# Designing an antibody against a bacterial iron-only hydrogenase system regulator

The regulator's sequence: MKKRIGSVAVVVDKREKVSDQINKILSKNAECIIGRMGIPSAEHGLSMISLIVEGTPDQIGAITGQLGNLPGVNLKSALTAVEVE

The starting antibody Fv, numbered sequentially along each chain: VH: EVQLVQSGAEVKKPGASVKVSCKASGYTLTDYAMHWVRQAPGQGLEWIGGIILKWDDTKYRQKFQGRVTMTADTSTSTVYMELSSLRSEDTAVYYCARTLTLVDYYSGRIILGVWGQGTLVTVSS VL: DVQVTQSPSSLSASVGDRVTITCRSSQSLTRALVGNLLSWYLHKPGKAPQLLIYEVSKRASGVPDRFSGSGSGTDFTLTISSLQPEDFATYYCMQSRYFPATFGQGTKVEIK

All structures and binding outcomes here are computational estimates, and none has been measured.

## Step 1

Do heavy-chain W to Y at position 55, K to R at 59, D to R at 104 and Y to G at 106 undermine what the starting design does well? Yes, predicted binding weakens.

Originally, heavy-chain W55, D104 and Y106 cover target I34 and R36 to G38, while heavy-chain K59 hydrogen-bonds to target S27. The variant cannot be placed reliably, leaving the cause unclear.

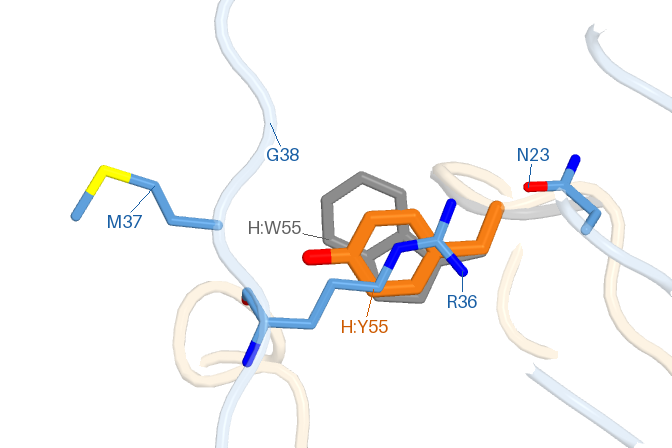
Heavy-chain W to Y at 55, overlaid on the earlier pose, shows the old side chain gray, the new orange, and target N23, R36 and M37 blue. Throughout, dashed lines are the polar contacts of just the one model drawn; some don't hold up in repeat predictions, and the text doesn't count them.

## Step 2

Would you expect heavy-chain S to M at position 107 and I to P at 110 to destabilise the complex? No, it is predicted to be far more stable, and this becomes the parent sequence.

Serine had no steady contact, whereas methionine nestles against target L26, A30, I33 and R36. Its flexible, nonpolar side chain probably suits this largely hydrophobic patch. Proline makes no lasting contact but may stiffen CDR-H3, where Y106 gains a backbone hydrogen bond with target I34.

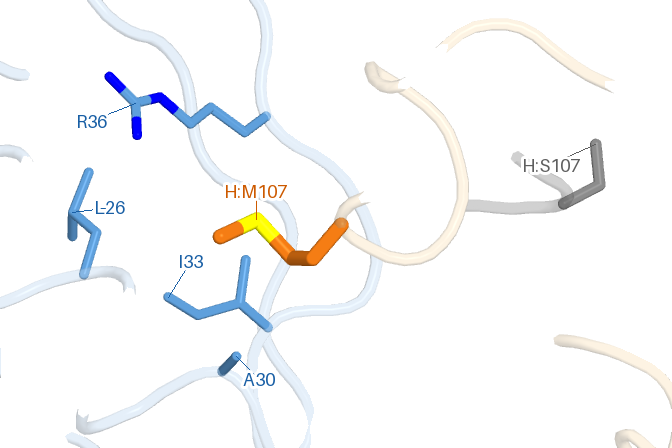
Heavy-chain S to M at 107 is overlaid on the new pose beside target L26, A30, I33 and R36.

## Step 3

Is affinity pushed up or down by heavy-chain D to V at position 57 and Y to F at 106, with light-chain A to H at 32 and Y to K at 98? Sharply down, by prediction.

The histidine adds contact with target E54, the lysine forms a salt bridge with target E31, and the phenylalanine keeps tyrosine's backbone bond. Valine, however, loses aspartate's hydrogen bond to target S27, which may contribute to the decline.

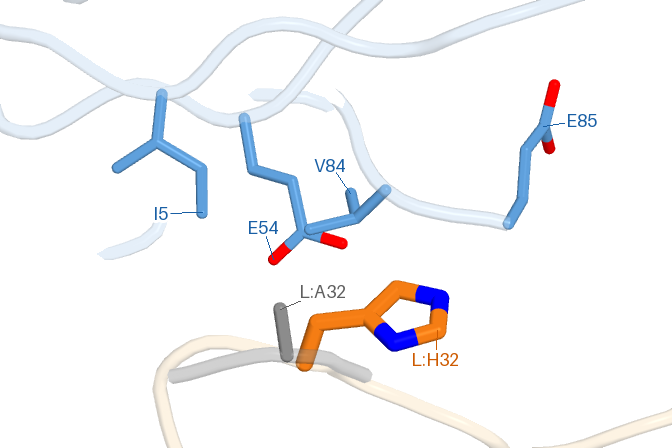
Light-chain A to H at 32 appears with target I5, E54 and V84.

## Step 4

Do heavy-chain K to A at position 59, Y to F at 106, M to G at 107 and R to K at 109 undermine the parent sequence? Yes, predicted binding suffers badly.

No dependable structure emerges. Alanine cannot reproduce lysine's hydrogen bonds to target S27, and glycine has nothing to replace methionine's packing, so both are plausible causes.

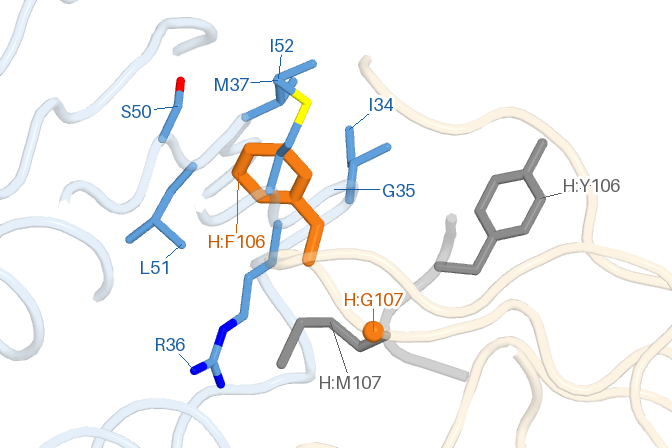
Heavy-chain M to G at 107 and Y to F at 106 are overlaid on the earlier pose near target I34, R36 and I52.

## Step 5

Would heavy-chain D to T at position 57 and light-chain R to N at 31 destabilise the complex? Yes, modelled stability falls.

Asparagine trades a hydrogen bond to target E31 for one to E54. Threonine rests against target N23 instead of bonding to S27. Heavy-chain K59 also loses a bond to that serine, and heavy-chain M107 leaves target L26 and A30, suggesting a looser hold on the target's helix.

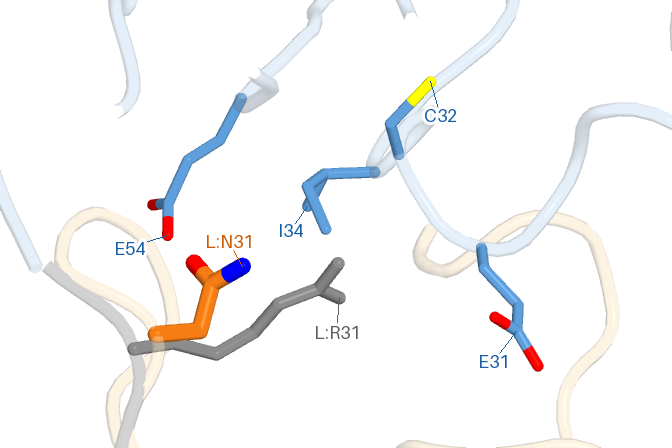
Light-chain R to N at 31 appears with target E31, I34 and E54.

## Step 6

Which way does affinity move with heavy-chain M to S at position 107 and light-chain R to L at 31, A to I at 32 and L to I at 33? Neither way, the prediction suggests, so the parent sequence stays.

Serine keeps only target I33 from methionine's patch, though it adds a backbone bond with I34. Meanwhile, light-chain I32 spreads across target I5, E54, V82 and V84, and both isoleucines bond through their backbones to E54. These gains may offset the lost packing.

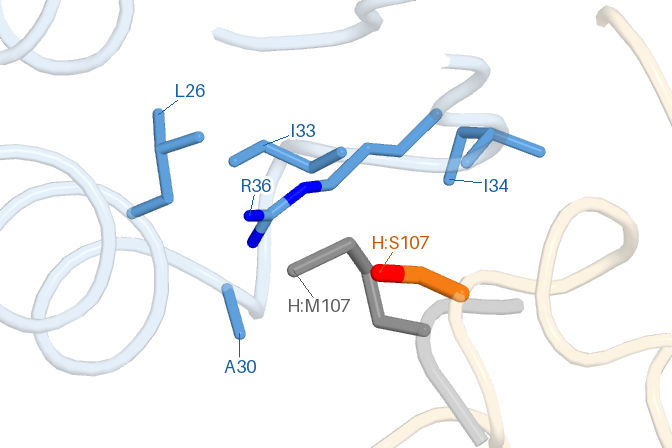
Heavy-chain M to S at 107 appears with target L26, A30, I33 and I34.

## Step 7

Is the parent sequence undermined by heavy-chain Y to F at position 105 and M to S at 107, plus light-chain L to I at 33 and V to S at 34? Yes, predicted binding is far weaker.

The replaced tyrosine and valine only graze target I34. Losing methionine's broader contact seems a likelier cause, but the variant's placement is too uncertain to tell.

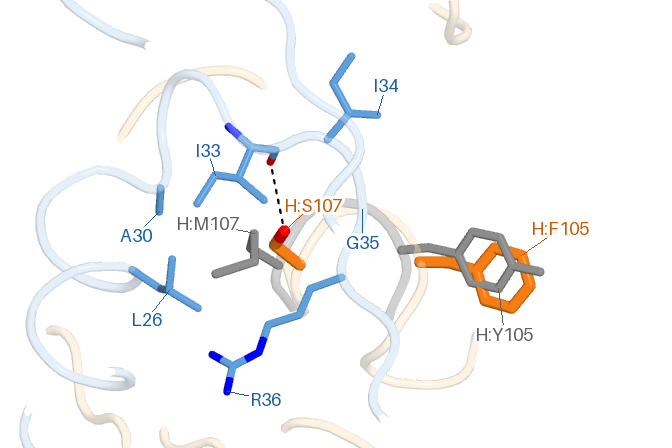
Heavy-chain M to S at 107 and Y to F at 105 appear with target L26, I33 and I34.

## Step 8

Would you expect heavy-chain M to S at position 107 and R to K at 109 to destabilise the complex? Yes, computed stability drops steeply.

Methionine's packing is again removed, and lysine, despite its matching charge, may not reproduce arginine's hydrogen bond to the target A30 backbone. No reliable structure is available to check this.

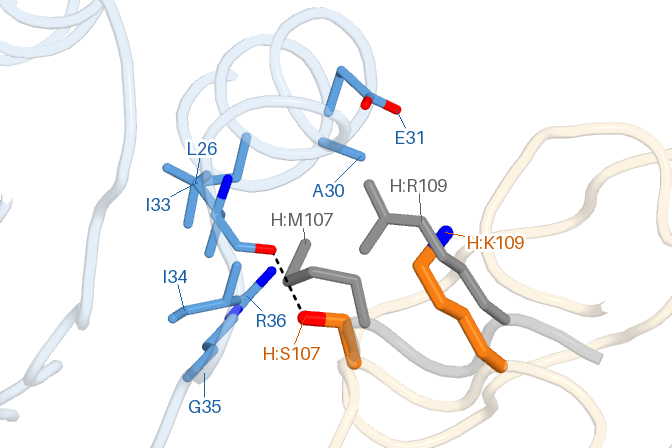
Heavy-chain M to S at 107 and R to K at 109 appear with target A30, E31 and I33.

## Step 9

Does affinity rise or fall with heavy-chain M to S at position 107 and P to I at 110, plus light-chain A to L at 32 and V to G at 34? It is predicted to fall a long way.

The light-chain mutations alter residues touching target V84 and I34, with effects the uncertain model cannot reveal. The heavy-chain pair undoes step 2, which probably explains much of the loss.

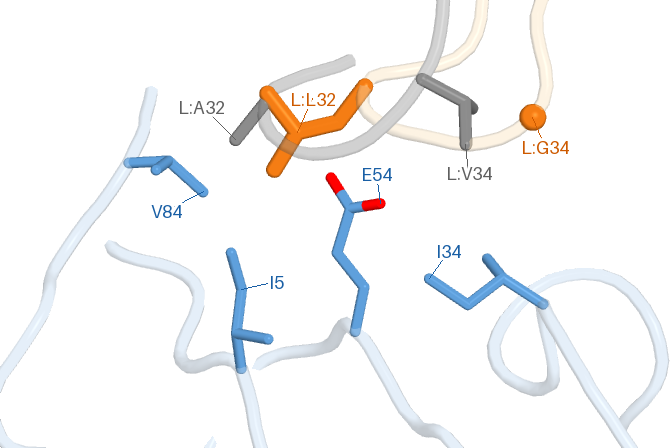
Light-chain A to L at 32 and V to G at 34 appear with target I34, E54 and V84.

## Step 10

Do heavy-chain D to T at position 104 and light-chain T to K at 30, A to I at 32 and Y to N at 98 undermine the parent sequence? No, they build on its predicted binding, and all are carried forward.

Where alanine touched only target V84, isoleucine also reaches K3, I5, E54 and V82, its branched side chain apparently fitting these strands. Asparagine hydrogen-bonds to target E31, which tyrosine merely brushed. Threonine keeps a backbone bond with target R36 and adds packing against M37, while lysine makes no steady contact. No single mutation can claim the gain.

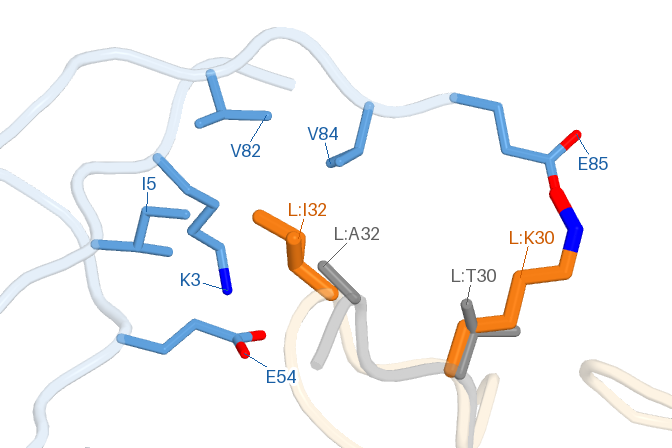
Light-chain A to I at 32 and T to K at 30 appear with target K3, I5, E54, V82 and V84.

## Step 11

Would light-chain R to Y at position 31, L to D at 33, R to N at 97 and F to E at 99 destabilise the complex? Yes, severely, according to the prediction.

In the parent sequence, light-chain R31 forms a salt bridge with target E54, and light-chain L33 lies against target I5. The variant has no trustworthy placement, but removing two positive charges and adding two negative ones near target E31 and E54 probably causes repulsion.

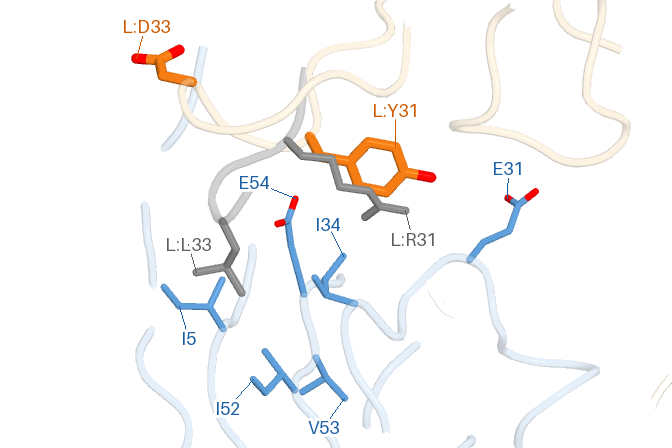
Light-chain L to D at 33 and R to Y at 31 are overlaid on the earlier pose near target I5, E31 and E54.

## Step 12

In your view, do heavy-chain Y to G at position 106 and light-chain I to W at 32 push affinity up or down? Far down, in the model.

Glycine loses tyrosine's backbone bond and most of its contact with target I34. Tryptophan reaches target E85 but abandons K3, I5 and V82, perhaps being too bulky to sit where isoleucine does.

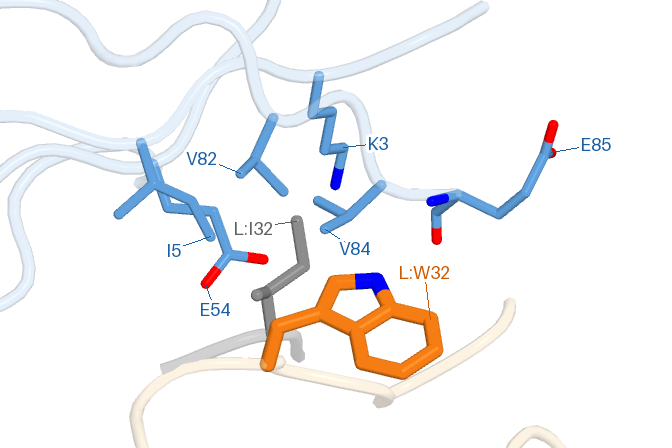
Light-chain I to W at 32 appears with target K3, I5, V82 and E85.

## Step 13

Do heavy-chain M to A at position 107 and light-chain R to L at 31 undermine the existing interface? Yes, binding is predicted to weaken.

Alanine gains a backbone bond with target I34 but falls short of L26, A30 and R36. Leucine preserves arginine's packing without its salt bridge to target E54 or hydrogen bond to E31. Either loss could matter.

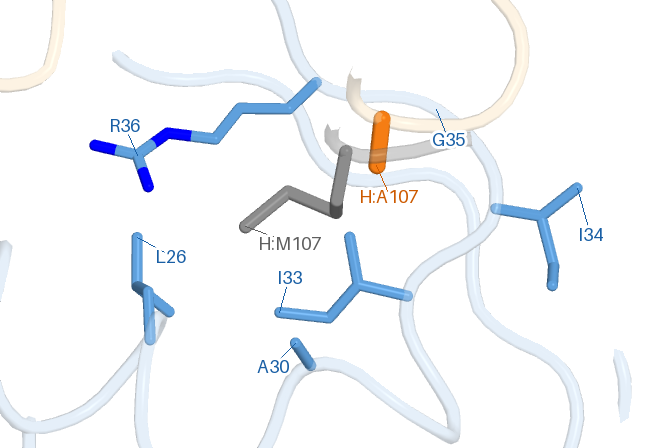
Heavy-chain M to A at 107 appears with target L26, A30, I33 and R36.

## Step 14

Would you expect heavy-chain T to I at position 58 and T to N at 99, with light-chain V to G at 34 and F to Y at 99, to destabilise the complex? No, predicted stability improves, making this the parent sequence.

Tyrosine keeps phenylalanine's backbone bond to target E31, and the other new residues make no steady contact. Heavy-chain R109 gains packing against target E31, as does light-chain L33 against target I34. The benefit may be indirect, since the mutated residues' own contacts do not explain it.

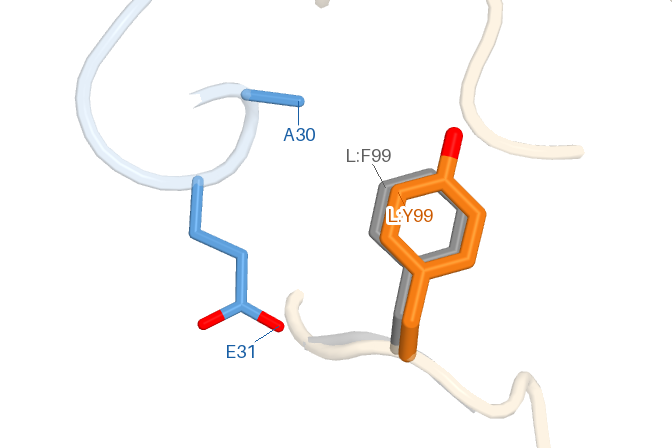
Light-chain F to Y at 99 appears with target A30 and E31.

## Step 15

Where do heavy-chain W to D at position 55 and K to S at 59 send affinity? Steeply down, by prediction.

Tryptophan lies against target R36, and lysine hydrogen-bonds to target S27. The shorter replacements probably lose both interactions, although the variant cannot be positioned with confidence.

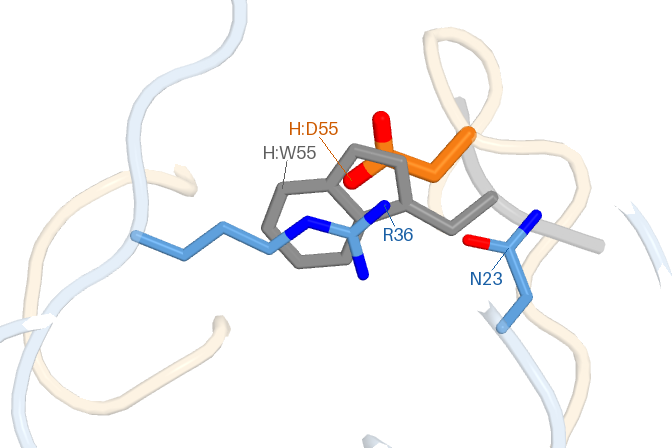
Heavy-chain W to D at 55 appears with target N23 and R36.

## Step 16

Do heavy-chain W to S at position 55 and light-chain Y to Q at 99 undermine the parent sequence? Yes, expected binding is much poorer.

Both original residues hydrogen-bond through their backbones, to target N23 and E31 respectively. Their rings may help position those bonds, and serine offers little to cover target R36, but no reliable structure confirms this.

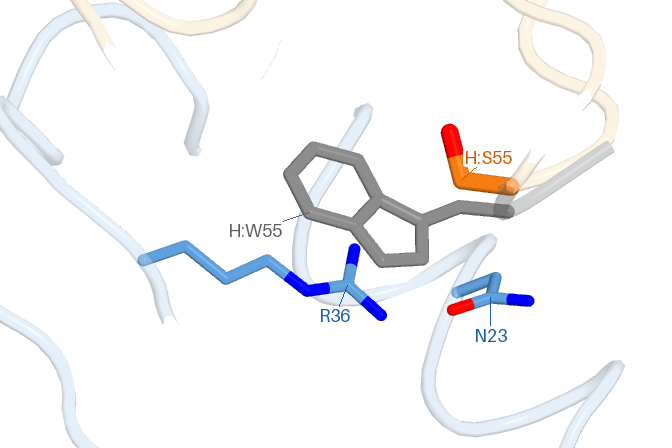
Heavy-chain W to S at 55 appears with target N23 and R36.

## Step 17

Would heavy-chain D to R at position 57 and light-chain N to H at 98 destabilise the complex? Yes, modelled stability falls greatly.

Arginine still bonds to target S27 but may displace heavy-chain K59, which loses both its bonds there. Heavy-chain M107 leaves target L26, and histidine loses asparagine's bond to target E31. New salt bridges to that glutamate apparently cannot compensate.

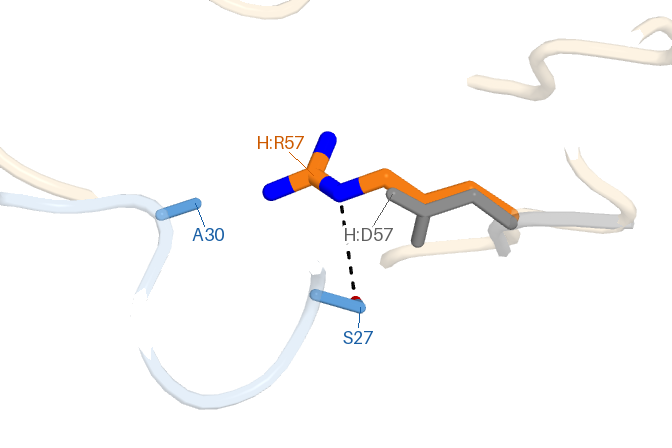
Heavy-chain D to R at 57 appears with target S27 and A30.

## What the predictions favor

The best design combines steps 2, 10 and 14 and is predicted to bind far better than the start: VH: EVQLVQSGAEVKKPGASVKVSCKASGYTLTDYAMHWVRQAPGQGLEWIGGIILKWDDIKYRQKFQGRVTMTADTSTSTVYMELSSLRSEDTAVYYCARNLTLVTYYMGRPILGVWGQGTLVTVSS VL: DVQVTQSPSSLSASVGDRVTITCRSSQSLKRILGGNLLSWYLHKPGKAPQLLIYEVSKRASGVPDRFSGSGSGTDFTLTISSLQPEDFATYYCMQSRNYPATFGQGTKVEIK

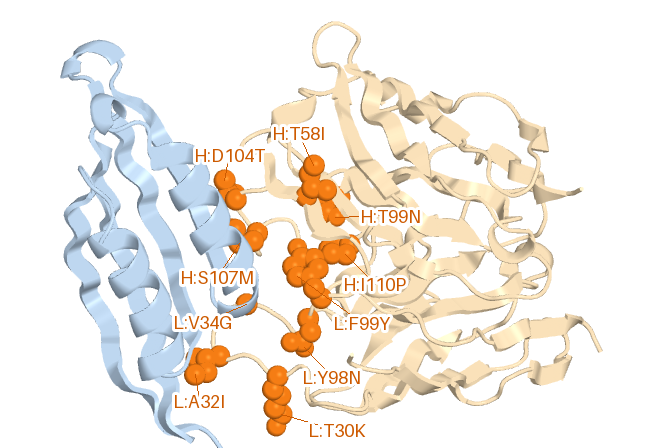
The final complex shows the target pale blue, the binder pale orange and the mutated side chains as orange spheres.

On the heavy chain, the predictions favor a long hydrophobic methionine at 107 against target L26, A30 and I33, with T104 and Y106 pairing backbone to backbone with target R36 and I34. They also favor keeping aromatic heavy-chain W55 against target R36, polar heavy-chain D57 and K59 at target S27, and heavy-chain R109 bonding to the target backbone around A30.

On the light chain, they favor branched hydrophobic I32 and L33 over target I5 and its neighbours, a small polar N98 at target E31, and retaining R31. Because mutations come in groups, these individual preferences are inferences.

The predictions discourage shrinking heavy-chain 55, 106 or 107, placing bulky rings at light-chain 32, adding acids near target E31 and E54, and trading the hydrogen bonds at target S27 for salt bridges elsewhere.